Q: The target is a DarT domain-containing protein from Pseudomonadota.

Target sequence: MSDANIREKYFVYHLTSVENLDGIFKEGLKPRAILENFTDVADSEILKKRKALNLDRYVPFHWFAANPFDGRVQLSRPKEKFVLISVFRSFAKQNDWKIIPRHPLADDAIQLLDYNAGFEAINWELMSTRDYQNPECKSVCMAECLSPEVVNPKNFSRIYAPNDEVSSLCEAKMRVAKLATPISVNPGMFL

Starting minibinder: MKKKLTREEFSEMNKLREEFFKKYNLSEEQQALVLEILEKYGPPRSVKDYREKLEKAKRELLSR

Here is the predicted structure of the unmutated complex.
Amino acid sequence: MSDANIREKYFVYHLTSVENLDGIFKEGLKPRAILENFTDVADSEILKKRKALNLDRYVPFHWFAANPFDGRVQLSRPKEKFVLISVFRSFAKQNDWKIIPRHPLADDAIQLLDYNAGFEAINWELMSTRDYQNPECKSVCMAECLSPEVVNPKNFSRIYAPNDEVSSLCEAKMRVAKLATPISVNPGMFL
Amino acid sequence: MKKKLTREEFSEMNKLREEFFKKYNLSEEQQALVLEILEKYGPPRSVKDYREKLEKAKRELLSR
């Protein structure tokens, strides 16, 4: 219901395995974490295009939770426990994060855009329909917001877990790292 | 003239939001509704602006 207007939301999201959290909390969210998850589900043409754009140098975020990219990651790793990390979009804008305005299809020429240009290049209306049977819409729903640098945990806005078990695991890891990042349980953001 | 928010100010806003939720003893459902209402008011321009928007969102929630 409130998800119908994705353009006006405050946050971008990064899906990651609970197994990565100790490293993330100690050293920050680094460019290569999402690429490892991506390689298990992506066809080789897409991986080739991502490498050609040097996307492995960036930390990828998505514009809404429960997007098709994150869905594929979870389906391909059904026994893994995931969390979502949110960051303010205004933080991303002020730090000159880059945007890829849709997921590359096999024959697409895709450019990595500056934040302002990339934000306007996203087809927000199509994205908001969430019609994943339409390949163009699915591609738009997988648009990314890309940090050129490590993202410090103190700038995570909130962490979301699918259930109490995963939330408790995350809290335990934060205690070890002496972090107090807010956690919420929200099953609807996951598969 | 627009003030660019510092990384410390973003961290303060996250902390302030969590303290706000705890102060008013909001349930997890209420917290989600406040965040949804907050999106209507646009992005925060300052820590003070964010605090005011949180209070406004709480008032809107309680008036429903």
């Amino acid at each position: 219901m409130s998800d119908a207007n994705i353009r006006e939301k405050y946050f971008v999201y990064h899906l990651t395995s609970v197994e990565n959290l100790d490293g993330i909390f100690k050293e920050g969210l680094k460019p290569r974490a999402i690429l490892e998850n991506f390689t298990d589900v992506a066809d080789s043409e897409i991986l080739k295009k991502r490498k050609a754009l040097n996307l492995d140098r960036y930390v990828p975020f998505h514009w809404f939770a429960a997007n098709p990219f994150d869905g594929r990651v979870q389906l391909s790793r059904p026994k893994e426990k995931f969390v979502l990390i949110s960051v303010f979009r205004s933080f991303a804008k002020q730090n000159d994060w880059k945007i890829i305005p849709r997921h590359p299809l096999a024959d697409d020429a895709i450019q990595l855009l500056d934040y302002n240009a990339g934000f306007e290049a996203i087809n927000w209306e199509l994205m908001s329909t969430r019609d994943y049977q339409n390949p163009e819409c699915k591609s738009v729903c997988m648009a990314e917001c890309l940090s050129p640098e490590v993202v410090n945990p103190k700038n995570f806005s909130r962490i979301y877990a699918p259930n109490d078990e995963v939330s408790s695991l995350c809290e335990a890891k934060m205690r070890v790292a002496k972090l107090a990042t807010p956690i919420s349980v929200n099953p609807g953001m996951f598969l | 003239m627009k003030k660019k928010l510092t990384r410390e100010e973003f961290s303060e806003m996250n902390k302030l939001r969590e303290e706000f939720f705890k102060k008013y003893n909001l349930s997890e459902e209420q917290q989600a509704l406040v965040l949804e209402i907050l999106e209507k008011y646009g992005p925060p321009r300052s820590v003070k602006d964010y605090r005011e928007k949180l209070e406004k969102a709480k008032r809107e929630l309680l008036s429903r």

A: All structures and outcomes here come from computed predictions of the interface, not from measurements.

Q: Round 1 changes the binder's Lys4 to Tyr, Arg17 to Asp and Glu36 to Asn. On the target, Lys4 rests against Gln94, Arg17 hydrogen-bonds to Ser157, and Glu36 to Ser2. Keep, cut or indifferent?

A: Cut; predicted binding worsens. The variant has no reliable placement. Aspartate may be too short to replace Arg17's bonds, but three simultaneous edits obscure the cause.

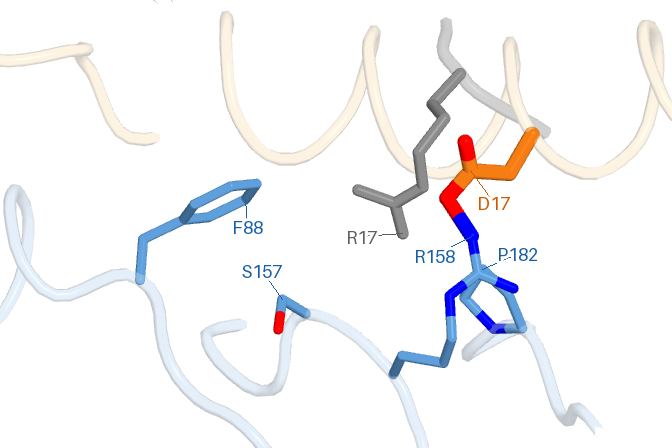
Arg17 to Asp near target Ser157 and Arg158, with the old side chain gray, the new one orange and target residues blue. The close-ups each come from a single predicted structure, whose polar contacts are dashed; the text counts only contacts that most of the models share.

Q: Round 2 makes Arg7 to Gln, Phe10 to Trp and Leu35 to Gln. Arg7 meets target Phe91, Asn95 and Glu149; Phe10 nestles among target Phe88, Ser90, Phe91 and Gln94; Leu35 grazes target Tyr160. True or false: this strengthens binding.

A: False; predicted binding weakens, and the binder's position becomes uncertain. Tryptophan might crowd the aromatic patch, while glutamine lacks Arg7's charge for pairing with Glu149.

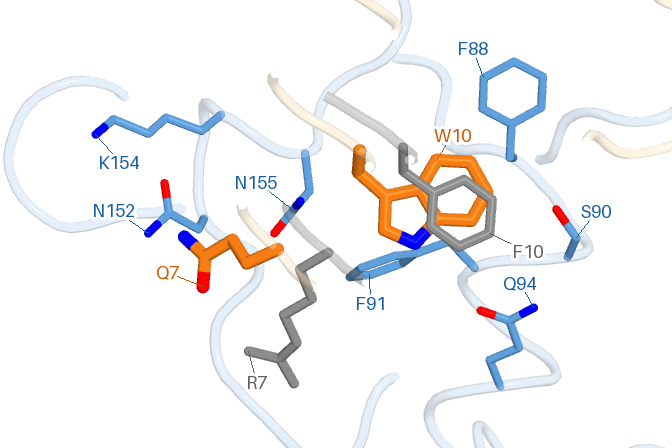
Phe10 to Trp and Arg7 to Gln near target Phe88, Phe91 and Gln94.

Q: Round 3 tries Phe10 to Glu, Arg17 to Leu and Leu38 to Gln. The first two face that aromatic patch and target Ser157, respectively; Leu38 lies against target Tyr10 and shares a backbone hydrogen bond with it. Is this likely to harm binding?

A: Yes, it is predicted to be harmful, with no dependable binding arrangement. Each edit plausibly mismatches its surroundings: a charge among rings, a nonpolar group replacing hydrogen bonds, and an amide replacing greasy contact.

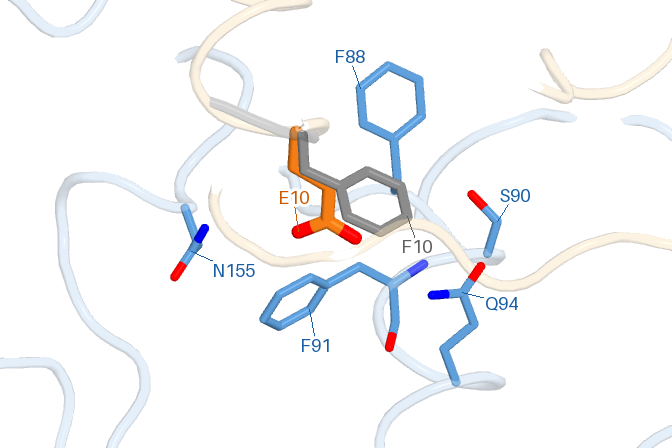
Phe10 to Glu, laid onto the earlier design's pose, near target Phe88 and Phe91.

Q: Round 4 is Ser11 to Ala, in the binder's first helix, where serine only brushes target Lys154. Is it better, worse or the same as the best design so far?

A: Far better in the prediction, so it is carried forward. Alanine still only brushes Lys154, but binder Arg7 gains a hydrogen bond to target Asn155, and binder Arg17 and Phe21 settle against target Arg158. Alanine favors helices, so it may steady the one carrying all three.

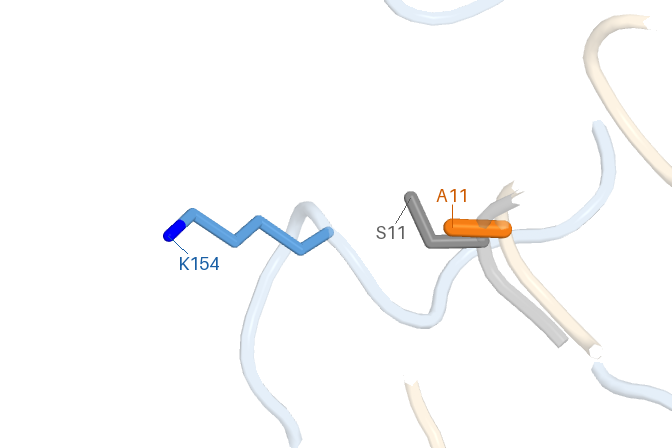
Ser11 to Ala beside target Lys154.

Q: Round 5 brings Arg7 to Ser, Arg17 to Gln and Glu39 to Ser. Both arginines hydrogen-bond to the target, and Glu39 touches target Glu8 and forms a salt bridge with target Lys9. What's your call?

A: Cut; predicted binding falls sharply. Ser7 and Gln17 only skim the target, and binder Gln31 loses a hydrogen bond to target Arg158. Ser39 still touches Glu8 and Lys9, without the bridge. Losing the arginines' reach is a plausible cause, though not an isolated one.

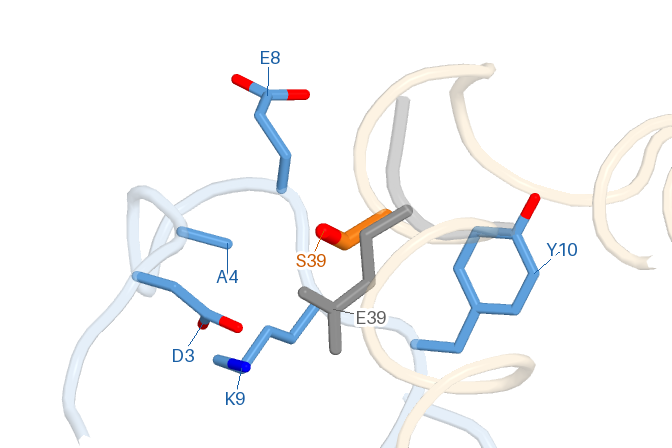
Glu39 to Ser near target Glu8, Lys9 and Tyr10.

Q: Round 6 has Lys4 to Leu, Phe10 to Tyr and Ala11 to His, at positions facing target Gln94, the Phe88 and Phe91 patch, and Lys154, respectively. True or false: binding improves.

A: False; it is predicted to be much weaker, with no clear docking position. The patch may lack room for tyrosine's hydroxyl, or histidine may undo alanine's benefit to the helix.

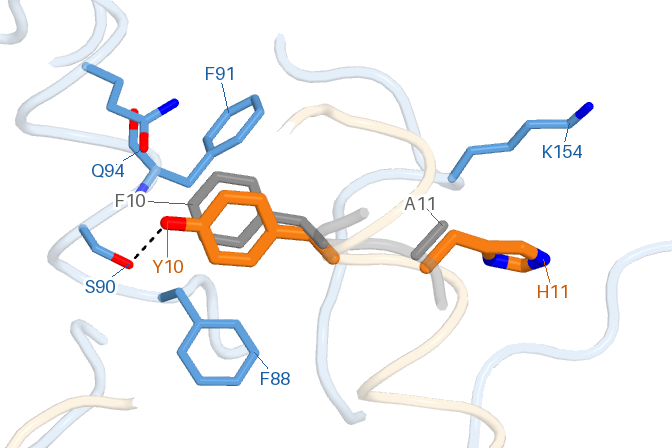
Phe10 to Tyr and Ala11 to His near target Phe88, Phe91 and Lys154.

Q: Round 7 changes Arg7 to His, Tyr50 to Phe and Arg64 to Phe. Arg7 reaches target Phe91, Asn95, Glu149 and Asn155; Tyr50, in the third helix, leans on target Tyr10 and Phe88; terminal Arg64 touches target Met1. Likely harmful?

A: Yes, very harmful by prediction, and the complex is poorly defined. Histidine, shorter and mostly neutral, probably cannot span Arg7's partners, although the other edits may contribute.

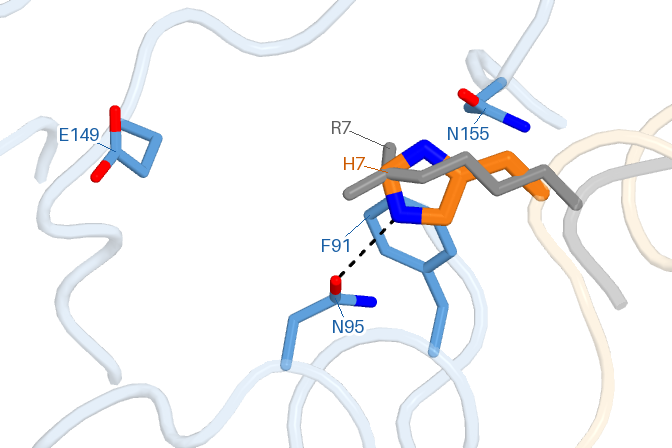
Arg7 to His near target Phe91, Asn95, Glu149 and Asn155.

Q: Round 8 is Arg17 to Gln alone. The arginine hydrogen-bonds to target Ser157, including its backbone, and lies against target Arg158 despite their like charges. Better, worse or the same?

A: Far worse in predicted binding, without a trustworthy placement. Arginine's length and multiple hydrogen-bond donors apparently outweigh any repulsion. This edit by itself could account for round 5's decline.

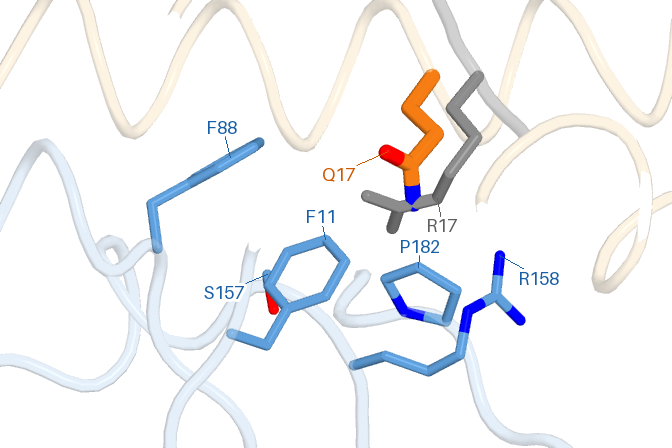
Arg17 to Gln near target Ser157 and Arg158.

Q: Round 9 makes Phe21 to Tyr, Gln31 to Val and Leu35 to Met. Phe21 rests against target Arg158, Gln31 hydrogen-bonds to it, and Leu35 grazes both it and target Tyr160. Keep, cut or indifferent?

A: Cut; modelled binding is much poorer, and the binder finds no definite seat. Valine cannot make Gln31's side-chain hydrogen bond, but any of these changes around Arg158 could be responsible.

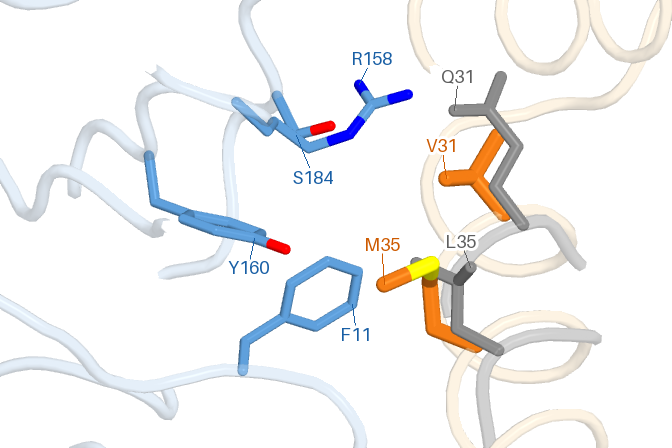
Leu35 to Met and Gln31 to Val near target Phe11, Arg158 and Tyr160.

Q: Round 10 is Glu18 to Asp. The glutamate, in the first helix, forms a salt bridge with target Arg158 and touches target Pro182. True or false: the edit strengthens binding.

A: False; predicted binding drops steeply and the arrangement becomes unreliable. The charge is unchanged, so being one carbon shorter may spoil the bridge. Aspartate also suits helices less well.

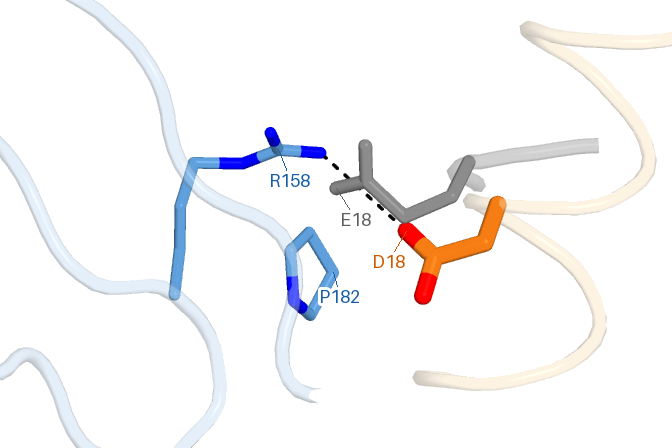
Glu18 to Asp near target Arg158 and Pro182.

Q: Round 11 tries Arg17 to Thr, at the position touching target Ser157 and Arg158. Is that likely to hurt?

A: Yes, badly, according to the prediction, which cannot place the binder with confidence. Threonine can hydrogen-bond, as glutamine can, so polarity alone seems insufficient without arginine's reach.

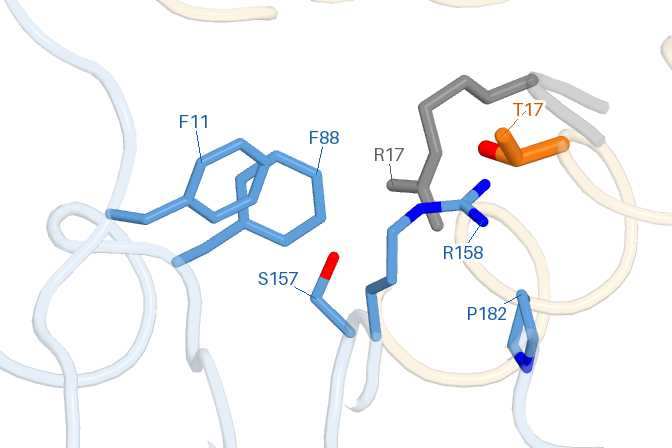
Arg17 to Thr near target Ser157 and Arg158.

Q: Round 12 combines Leu38 to Met, Glu39 to Val and Pro43 to Asn. Leu38 lies against target Tyr10, Glu39 meets target Glu8 and Lys9, and Pro43, in a loop, brushes Tyr10. How does it compare with the best design so far?

A: It is predicted to be far worse, with no settled position. The edits may jointly disturb the second helix's end and the following loop, which cradle Tyr10.

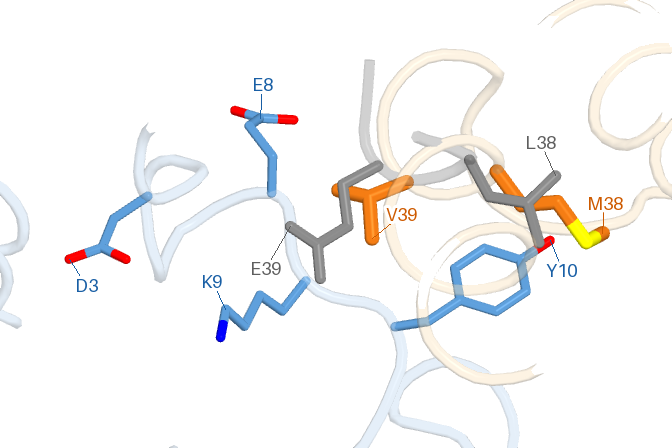
Glu39 to Val and Leu38 to Met near target Glu8, Lys9 and Tyr10.

Q: Round 13 is Gln31 to Tyr, replacing the second helix's hydrogen-bond partner for target Arg158. Your call?

A: Cut; expected binding is far weaker, and the docking is uncertain. A bulky ring probably cannot put its oxygen where glutamine's slim amide does.

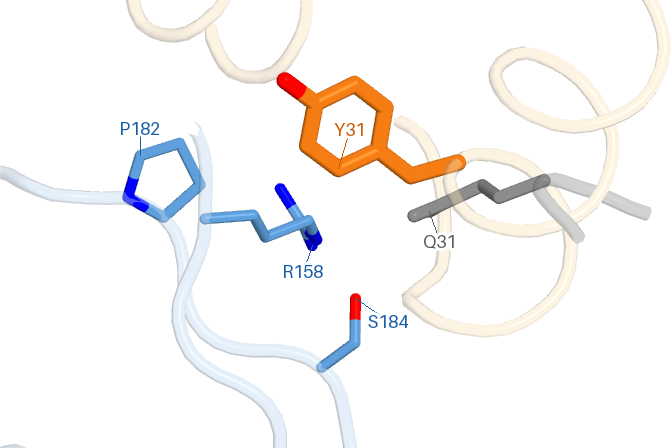
Gln31 to Tyr near target Arg158, Pro182 and Ser184.

Q: Round 14 is Leu38 to Arg. The leucine has both nonpolar contact and a backbone hydrogen bond with target Tyr10. True or false: binding gets stronger.

A: False; predicted binding is much weaker. The binder sits differently, with Arg38 forming a salt bridge to target Asp3 and leaving Tyr10. The new charge pair apparently cannot make up for the original fit.

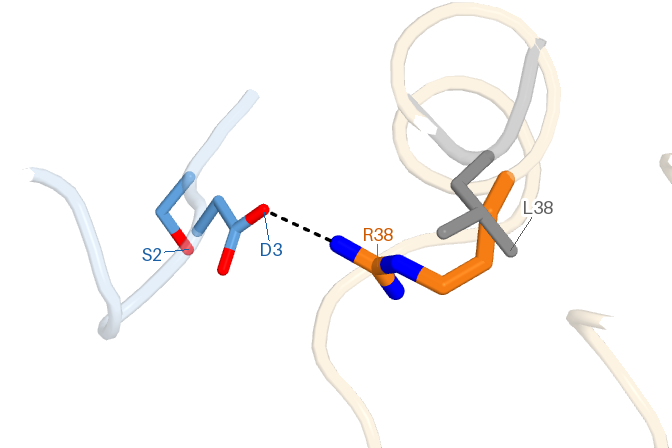
Leu38 to Arg near target Ser2 and Asp3, with the old binder laid onto the new pose.

Q: Round 15 makes Leu33 to Gln, Leu35 to Phe and Glu39 to Ser, all in the second helix. Leu33 grazes target Met1, Leu35 grazes target Arg158 and Tyr160, and Glu39 pairs with target Lys9. Likely harmful?

A: No, it is predicted to be beneficial, and all three edits are carried forward. Gln33 has no steady target contact, while Phe35 rests against target Phe11. Ser39 hydrogen-bonds to target Asn5 and still touches Glu8 and Lys9, and binder Glu36 takes over the Lys9 salt bridge. The ring contact and rearranged polar bonds may both help; no single edit can take the credit.

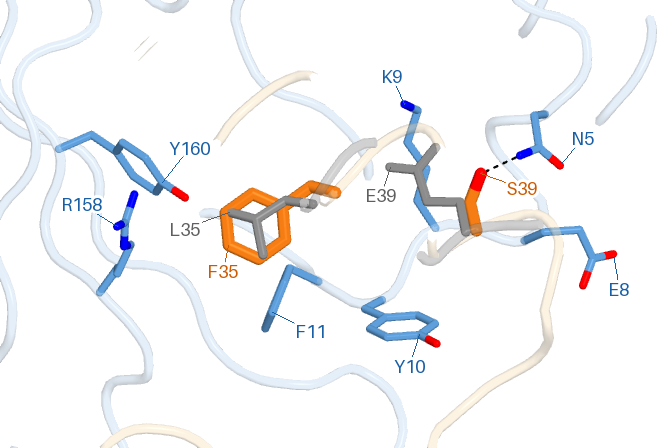
Glu39 to Ser and Leu35 to Phe near target Asn5, Lys9 and Phe11.

Q: Round 16 is Pro43 to Ser, at the loop position that lightly touches target Tyr10. Better, worse or the same as the best design so far?

A: Far worse, as modelled. Serine touches Tyr10 just as lightly, and binder Glu36 even loses its closeness to like-charged target Asp3, so the contacts don't explain it. Proline's rigidity may shape the loop.

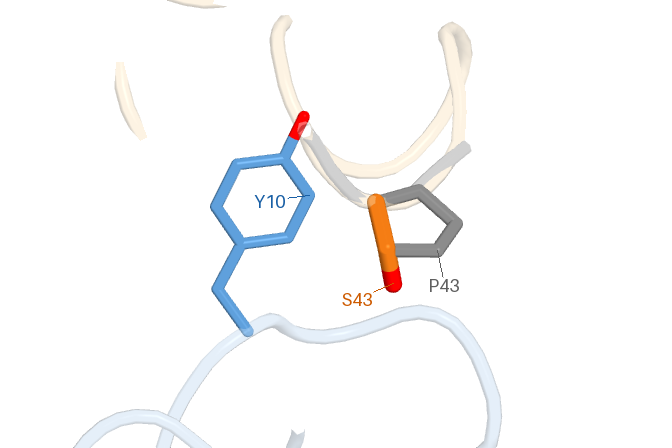
Pro43 to Ser beside target Tyr10.

Q: Which design is best overall?

A: The one from round 15, carrying Ser11 to Ala, Leu33 to Gln, Leu35 to Phe and Glu39 to Ser. It has a confidently modelled interface and is predicted to bind far better than the start.

Final sequence: MKKKLTREEFAEMNKLREEFFKKYNLSEEQQAQVFEILSKYGPPRSVKDYREKLEKAKRELLSR

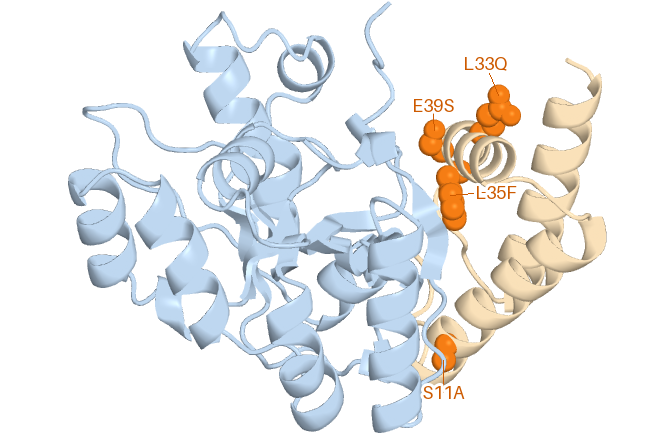
The final complex, with the target pale blue, the binder pale orange and side chains that differ from the start as orange spheres.

Q: What does this target want from a binder?

A: The predictions favor long polar side chains around target Ser157 and Arg158: binder Arg17, Glu18 and Gln31, each costly to replace on its own. They also favor small, helix-friendly Ala11, nonpolar Leu38 against target Tyr10, and Pro43 in the nearby loop.

Support is less direct for positions edited only in groups. There the predictions favor binder Phe10 among target Phe88 and Phe91, Arg7 reaching target Asn95 and Asn155, Phe21 against target Arg158, and Tyr50 against target Tyr10 and Phe88. Binder Phe35 meeting target Phe11 and Ser39 bonding to target Asn5 are favored together with Gln33.

They argue against shortening binder Arg17 or Glu18, putting a ring at 31, adding a positive charge at 38 or loosening the loop at 43. Light contact is a poor guide to importance, since single edits at 11 and 43 both shift predicted binding greatly.